Engineer: The target is the proteasome lid subunit RPN8/RPN11, a JAMM-motif protein from Thermoactinomycetaceae: MAIPTITIGADVIRELEAHCLREKPFEGCGILAGSGNRITRFFPIPNRDRSPHSFSFEPRAYLSTLKQVRQEQLELLGIVHSHPCTDPHPSTRDIREWHYPQLISWILSLKGDQPRLSAYYIRDGQVIPVIYLVKDGSSDRME

The starting nanobody, numbered sequentially along its chain, is: QVQLQESGGGLVQPGGSLRLSCAASGTSDFGLYSGWYRQAPGKERELVASIDLLGVTEYAESVEGRFTISRDNVKNTLYLQMNSLKPEDTAMYYCRDDVDDSWGQGTQVTVSS

Structure prediction before any mutation:
Amino acid sequence: MAIPTITIGADVIRELEAHCLREKPFEGCGILAGSGNRITRFFPIPNRDRSPHSFSFEPRAYLSTLKQVRQEQLELLGIVHSHPCTDPHPSTRDIREWHYPQLISWILSLKGDQPRLSAYYIRDGQVIPVIYLVKDGSSDRME
Amino acid sequence: QVQLQESGGGLVQPGGSLRLSCAASGTSDFGLYSGWYRQAPGKERELVASIDLLGVTEYAESVEGRFTISRDNVKNTLYLQMNSLKPEDTAMYYCRDDVDDSWGQGTQVTVSS
Repeated sequence: MAIPTITIGADVIRELEAHCLREKPFEGCGILAGSGNRITRFFPIPNRDRSPHSFSFEPRAYLSTLKQVRQEQLELLGIVHSHPCTDPHPSTRDIREWHYPQLISWILSLKGDQPRLSAYYIRDGQVIPVIYLVKDGSSDRME
Repeated sequence: QVQLQESGGGLVQPGGSLRLSCAASGTSDFGLYSGWYRQAPGKERELVASIDLLGVTEYAESVEGRFTISRDNVKNTLYLQMNSLKPEDTAMYYCRDDVDDSWGQGTQVTVSS
């Protein structure tokens, strides 16, 4: 049985990168939404921690965003946060605090000159890398 | 599509403790953002505590320091530990899936000497 490949729009990546760069030196965060295996939207959420080493969602914005995702008939497909100064691998805190194993954890590293985006399932303390494809030219959402 | 069942209410003296439970079945949205609410006779339903998927909690000022919300993701169950109970905590307590706007049927808490 083939596992469906996860796709993410190039525009979505540009948006989450811009958000997380603006939030430096703090971790940026937000949610990824779409349909099935296709991530088509990024929703930024303020990091309540205001910390370079941890994140949590500002609760009012988070709940409002979840309701918007439902109203647009989208699915929550992932959580994204940034590592301003470290590699895009989940930290011990990221692993310990992950309580939703069916969701993909996306981590954007801003270490060095180029952002690097990695995706993982985190299940029973295990970090399982997820391969994804970046999709270009998705102009049908502008109509 | 979430089915929510509260339990653990009852009659307790002032200063006592109760632990409420809310078992969720059905859809998977319960763990994203859920909470406990209460409604006293003649009053509006008010938030008591909430918890998000990352474990971040919020509390009403009137219960902070006395109540603790928690979740067991294996049992898909939401809890409210209520300590140092006061007569003004008397209410029907409801759990809610805040995303789905789904409510349980409630469990009565009565604090009386």

Analyst: Every gain, loss or unchanged result here, like every structure, is computed rather than measured.

Engineer: The first mutant swaps L to P at position 32 in CDR1 and L to N at 53 in CDR2. Both leucines contact target Y62, L32 through a backbone hydrogen bond.

Analyst: That is a large predicted loss. The pose shifts, the hydrogen bond goes, and N53 trades target Y62 and I79 for L66. Proline's constrained backbone and asparagine's polarity may both suit this hydrophobic patch poorly.

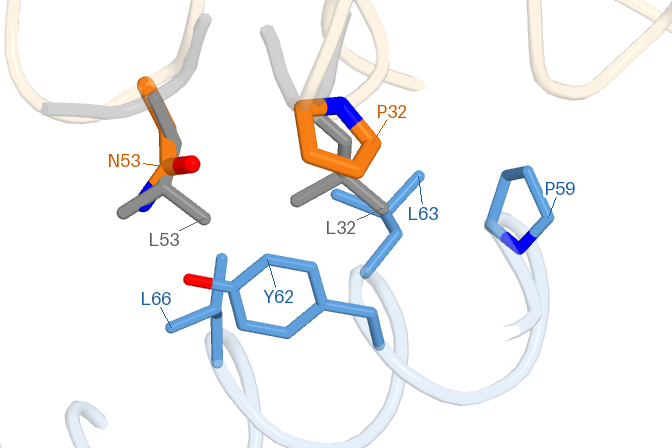
L to P at 32 and L to N at 53 near target Y62 and L66, with the old binder overlaid on the new pose (old side chains gray, new orange, target blue). In every panel, a dashed line is a polar contact in that particular model; some don't hold up in repeat predictions, and the text doesn't count them.

Engineer: What about L to A at 32, with D to Y at 100 in CDR3? L32 lies against target L66 and Y100, and D100 forms a salt bridge with target R70.

Analyst: The modelled interface deteriorates sharply. Alanine keeps the backbone bond but loses the packing, and the new tyrosine rests on R70 without pairing charges. Either could contribute.

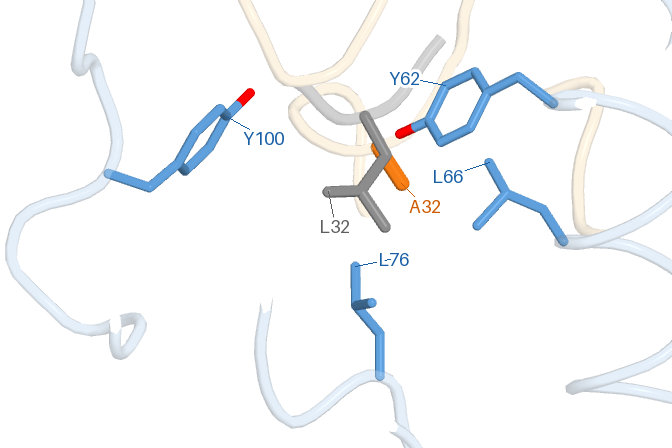
L to A at 32, with target Y62, L66 and Y100.

Engineer: Take L to I at 32 again from the original leucine, plus V to I at 56, where the CDR2 valine touches target S56.

Analyst: It underperforms badly in silico, and no reliable binding pose emerges. Branching next to the backbone may fit poorly at 32, though that swap isn't isolated.

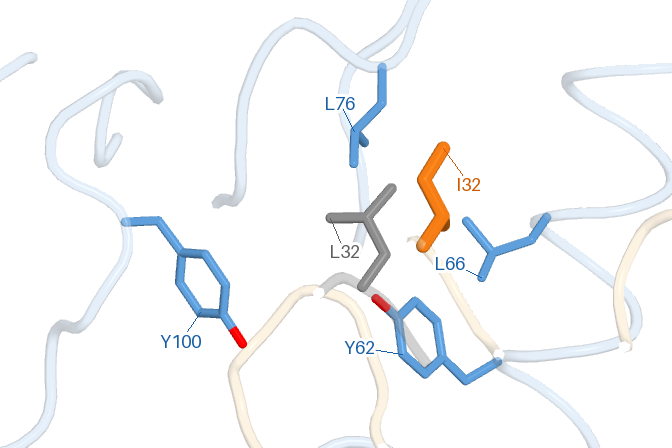
L to I at 32, with target Y62, L66 and Y100.

Engineer: Next come L to G at 53 and L to F at 54. L53 contacts target Y62 and I79, and L54 meets F55 and F57.

Analyst: The pair is expected to reduce affinity. F54 additionally reaches target I79, W98 and Y100, and G53 makes a backbone bond to Y100. But the packing at 53 and L32's bond to Y62 vanish, perhaps outweighing those additions.

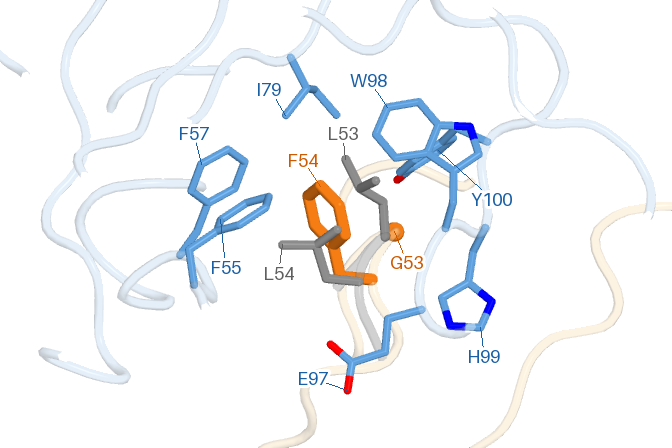
L to G at 53 and L to F at 54, with target F55, F57, I79 and W98.

Engineer: And L to V at 32, beside target Y62 and L66, with L to Y at 54, beside its two phenylalanines?

Analyst: A steep predicted loss, with no trustworthy pose. Valine may be too short or tyrosine too bulky, but there are no dependable contacts to consult.

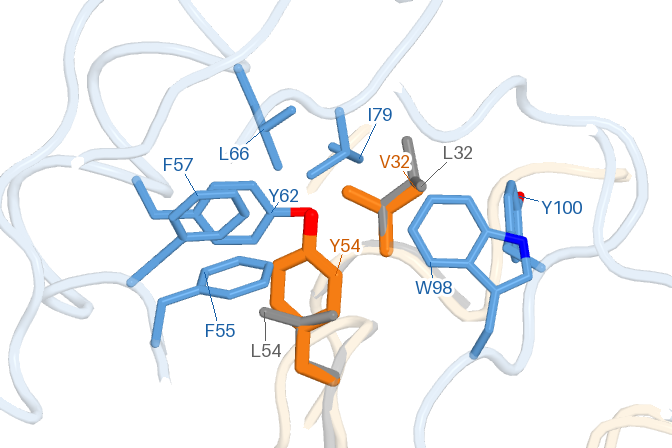
L to V at 32 and L to Y at 54, overlaid on the parent's pose near target Y62, L66, F55 and F57.

Engineer: Binder Y33 in CDR1 sits on target Y62 and L63. Suppose we swap Y to H at 33 and L to I at 54, next to target F55 and F57.

Analyst: That is expected to hurt considerably. H33 keeps both neighbours, I54 exchanges F57 for S56, and the salt bridge to target R70 disappears. Leucine's shape may fit the aromatic pair better.

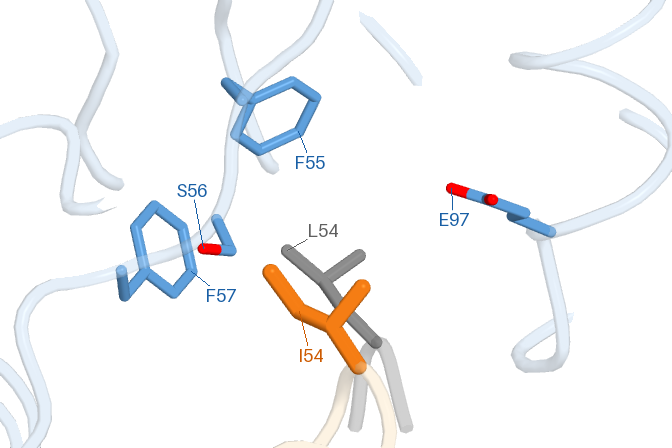
L to I at 54, with target F55, S56 and F57.

Engineer: How about Y to K at 33, on that same patch, with V to I at 56, by target S56?

Analyst: The modelled interface deteriorates markedly. Both keep their partners, but binder L32 loses target L66. A charge is plausibly unwelcome on this largely nonpolar surface.

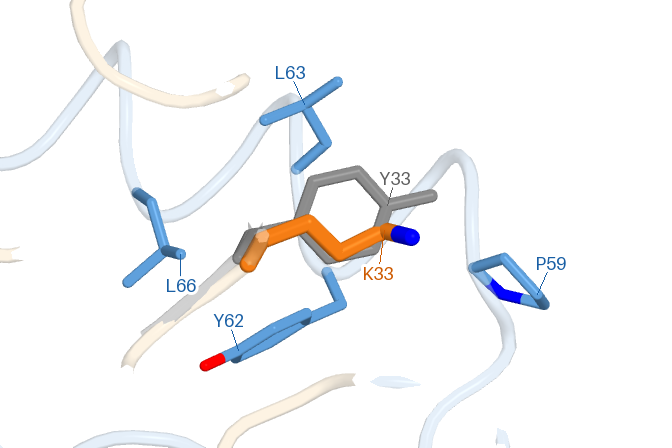
Y to K at 33, with target Y62, L63 and L66.

Engineer: Now D to E at 52 and L to Y at 53, two CDR2 residues that lean on target Y62.

Analyst: The predicted loss is large. Both make backbone bonds to target Y100, and Y53 reaches L76 and L103, but the pose moves and binder L32 loses its Y62 bond and L66 contact. The added bulk may displace the loops.

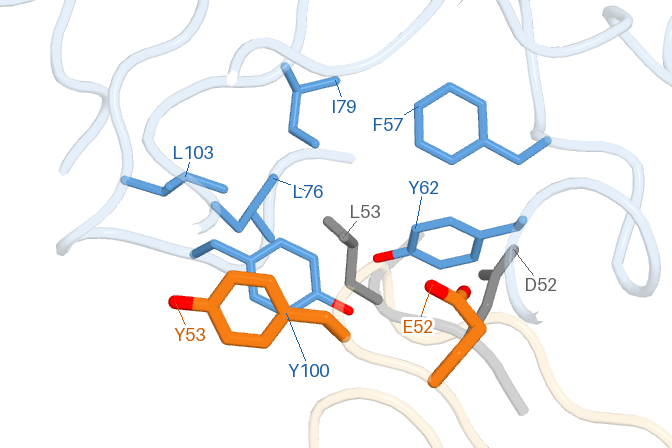
D to E at 52 and L to Y at 53, with target Y62, L76, Y100 and L103.

Engineer: Consider D to Y at 29 in CDR1 and D to E at 101 in CDR3. D29 has no stable contact, while D101 pairs with target K67.

Analyst: This is expected to enhance affinity, and it becomes the parent. Y29 lies against target R70, and E101 keeps the salt bridge. Binder V99 gains K67, and binder R96 no longer sits near that like charge. Added packing and less repulsion could both matter.

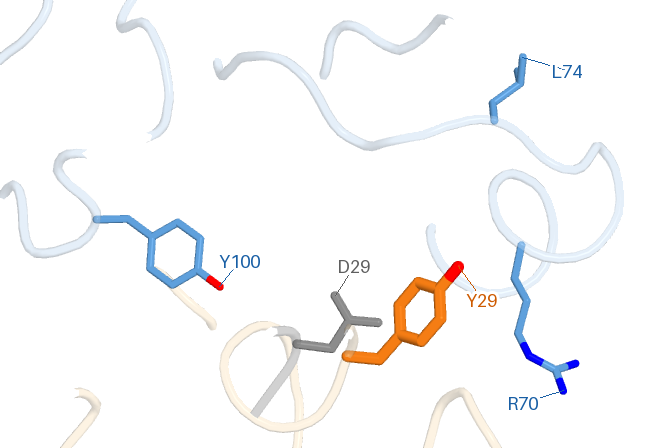
D to Y at 29, with target R70, L74 and Y100.

Engineer: From there, Y to K at 29 and Y to F at 33? Those tyrosines cover target R70 and the Y62 and L63 patch, respectively.

Analyst: It strongly underperforms in silico. K29 only grazes target Y100, and although F33 keeps its neighbours, binder L32 and V99 lose packing. Lysine may be repelled by R70, and the missing hydroxyl at 33 could also count.

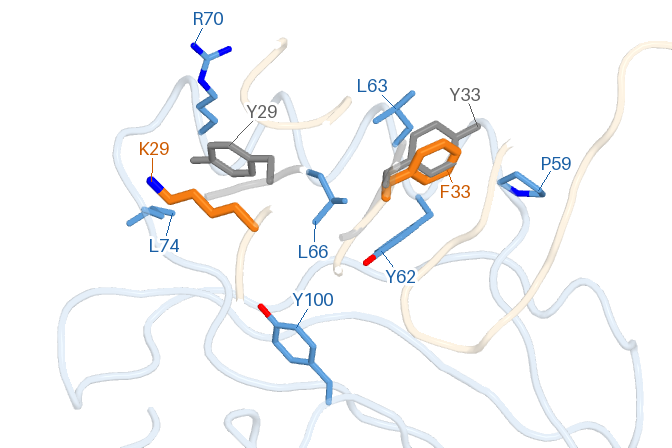
Y to K at 29 and Y to F at 33, with target R70, Y62 and L63.

Engineer: Next is L to I at 53, against target Y62 and I79, with D to F at 98 in CDR3, which touches target L63.

Analyst: The modelled interface improves, and both swaps carry forward. I53 keeps its packing, adds target L76, and makes backbone bonds to Y62 and Y100. F98 merely brushes L63 and K67. The contacts point toward isoleucine, but neither swap appears alone.

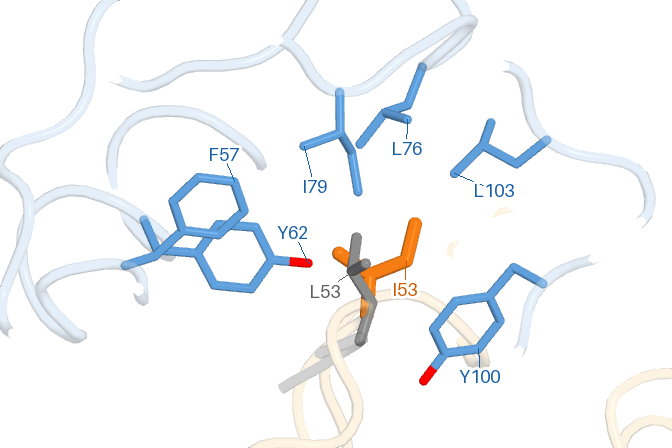
L to I at 53, with target Y62, L76, I79 and Y100.

Engineer: What of L to D at 32 and Y to R at 33? L32 now nestles against target L66 and L76, and Y33 against Y62 and L63.

Analyst: They are expected to reduce affinity greatly, and the pose is uncertain. Burying two charges against hydrophobic residues is probably costly.

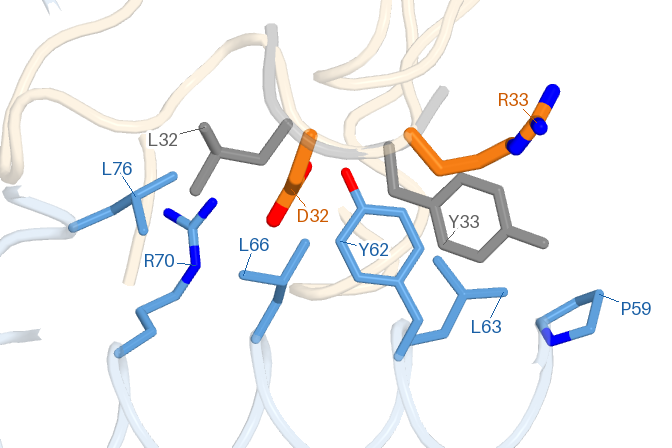
L to D at 32 and Y to R at 33, with target Y62, L63, L66 and L76.

Engineer: Then L to M at 32, in the same spot, and D to T at 100, where the aspartate pairs with target R70.

Analyst: A predicted gain, making this the parent. M32 retains the Y62 bond and both target leucines, while T100 packs against R70 without a salt bridge. Flexible methionine may settle in better, though the contacts don't explain the gain.

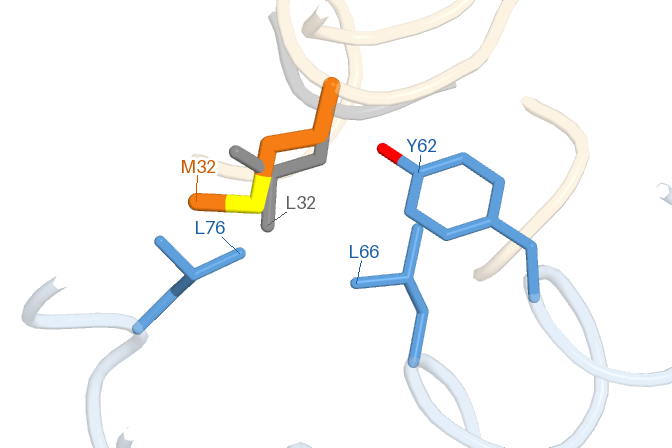
L to M at 32, with target Y62, L66 and L76.

Engineer: Take Y to N at 29, on target R70, and E to D at 58, where CDR2 has a salt bridge to target R48.

Analyst: This underperforms the parent in silico. D58 preserves the bridge, but N29 finds no lasting partner, so losing the ring is the likelier cause.

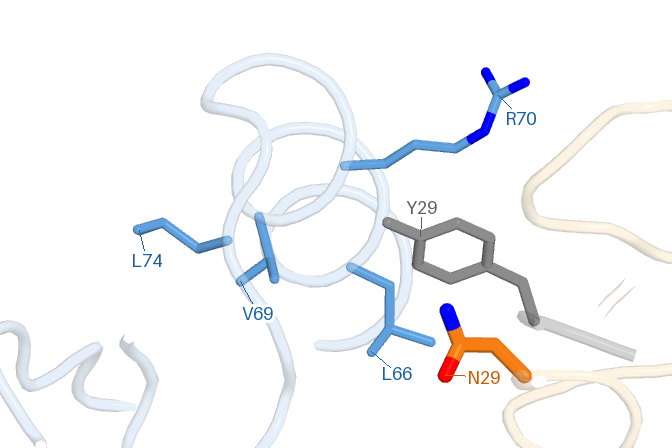
Y to N at 29, with target L66, R70 and L74.

Engineer: And Y to E at 29, again at target R70, with L to W at 54, at target F55 and F57?

Analyst: The predicted loss is severe, without a credible pose. Glutamate could in principle pair with R70, but it gives up the ring, and tryptophan may crowd its site.

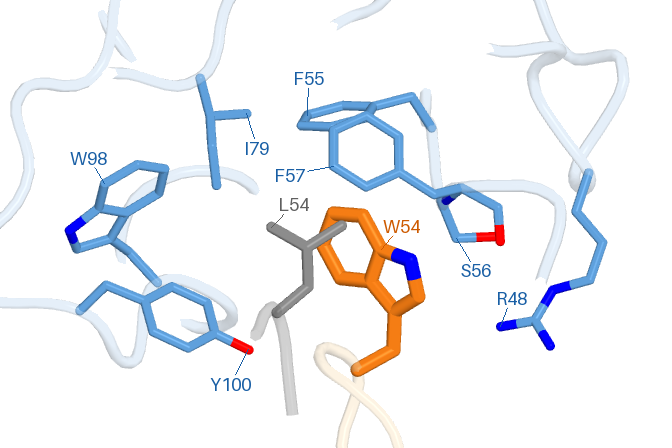
L to W at 54, with target F55, F57 and W98.

Engineer: What about Y to G at 29 and F to L at 98? Y29 covers target R70, while F98 just skims L63 and K67.

Analyst: That is expected to hurt a great deal. G29 holds no steady contact, L98 stays marginal, and binder I53 loses target I79. Glycine may loosen CDR1 besides removing the packing.

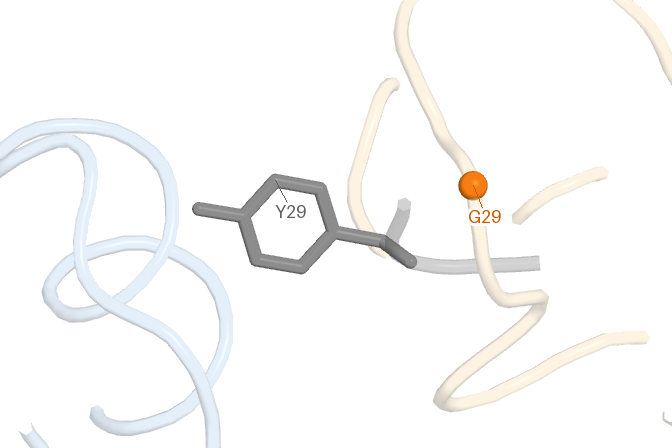
Y to G at 29, with the old binder overlaid on the new pose and no target residue near enough to draw.

Engineer: Now Y to I at 33, on target Y62 and L63, and V to Q at 56, which by now hardly meets target S56.

Analyst: The modelled interface deteriorates. I33 exchanges L63 for L66, Q56 stays peripheral, and binder I53 loses its bond to Y62. Tyrosine may help hold the neighbouring loop in position.

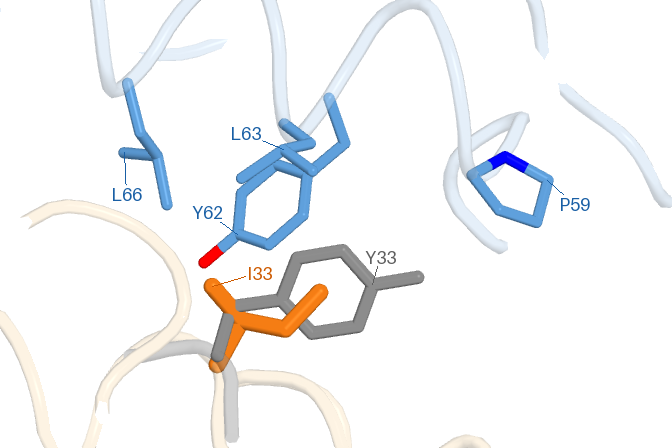
Y to I at 33, with target Y62, L63 and L66.

Engineer: And D to E at 52, against target Y62, with L to F at 54, against F55 and F57?

Analyst: A large predicted loss. F54 adds target I79 and W98, but E52 scarcely reaches Y62, and binder I53 loses its Y62 bond and L76 contact. Larger neighbours may push I53 out of place.

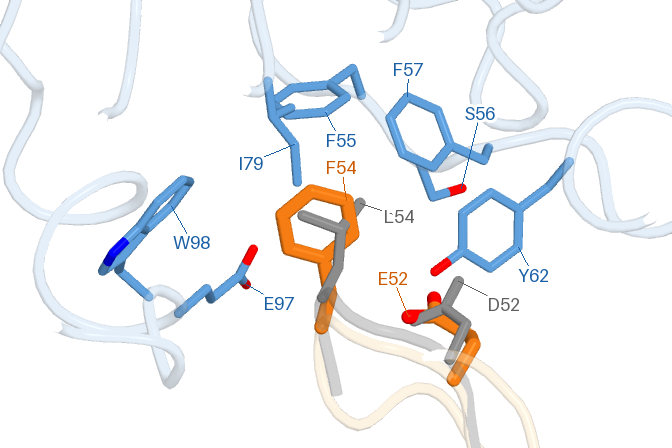
D to E at 52 and L to F at 54, with target Y62, F55, F57 and W98.

Engineer: Which design comes out best overall?

Analyst: The one carrying Y29, M32, I53, F98, T100 and E101. It far outperforms the start in silico, with a confidently modelled interface: QVQLQESGGGLVQPGGSLRLSCAASGTSYFGMYSGWYRQAPGKERELVASIDILGVTEYAESVEGRFTISRDNVKNTLYLQMNSLKPEDTAMYYCRDFVTESWGQGTQVTVSS

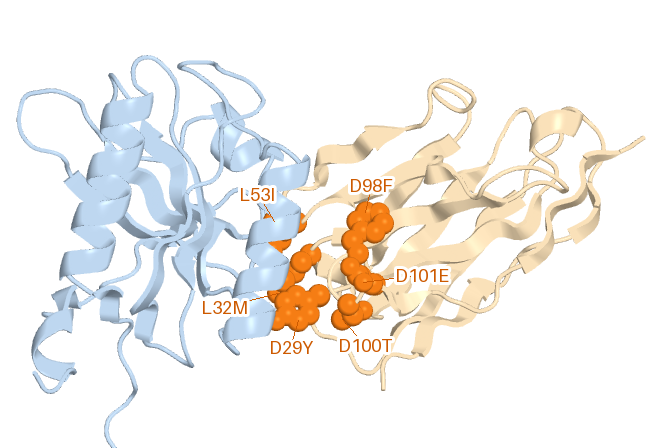
The final complex, with the target pale blue, the binder pale orange and the changed side chains as orange spheres.

Engineer: So what does this target want from a binder?

Analyst: The predictions favor close hydrophobic packing around target Y62, L63, L66, L76 and I79. That means methionine or leucine at binder 32, tyrosine at 33 and isoleucine at 53, with the backbones of 32 and 53 bonded to Y62. Beside them, D52 rests on Y62, and L54 suits target F55 and F57. At the edge, binder Y29, V99 and T100 cover target R70, while E58 and E101 pair with target R48 and K67.

The predictions disfavor charged, short or beta-branched residues at 32, replacing either tyrosine at 29 or 33, and extra bulk at 52 or 54, even when it adds contacts. Since all swaps come in pairs, each single-position preference remains an inference.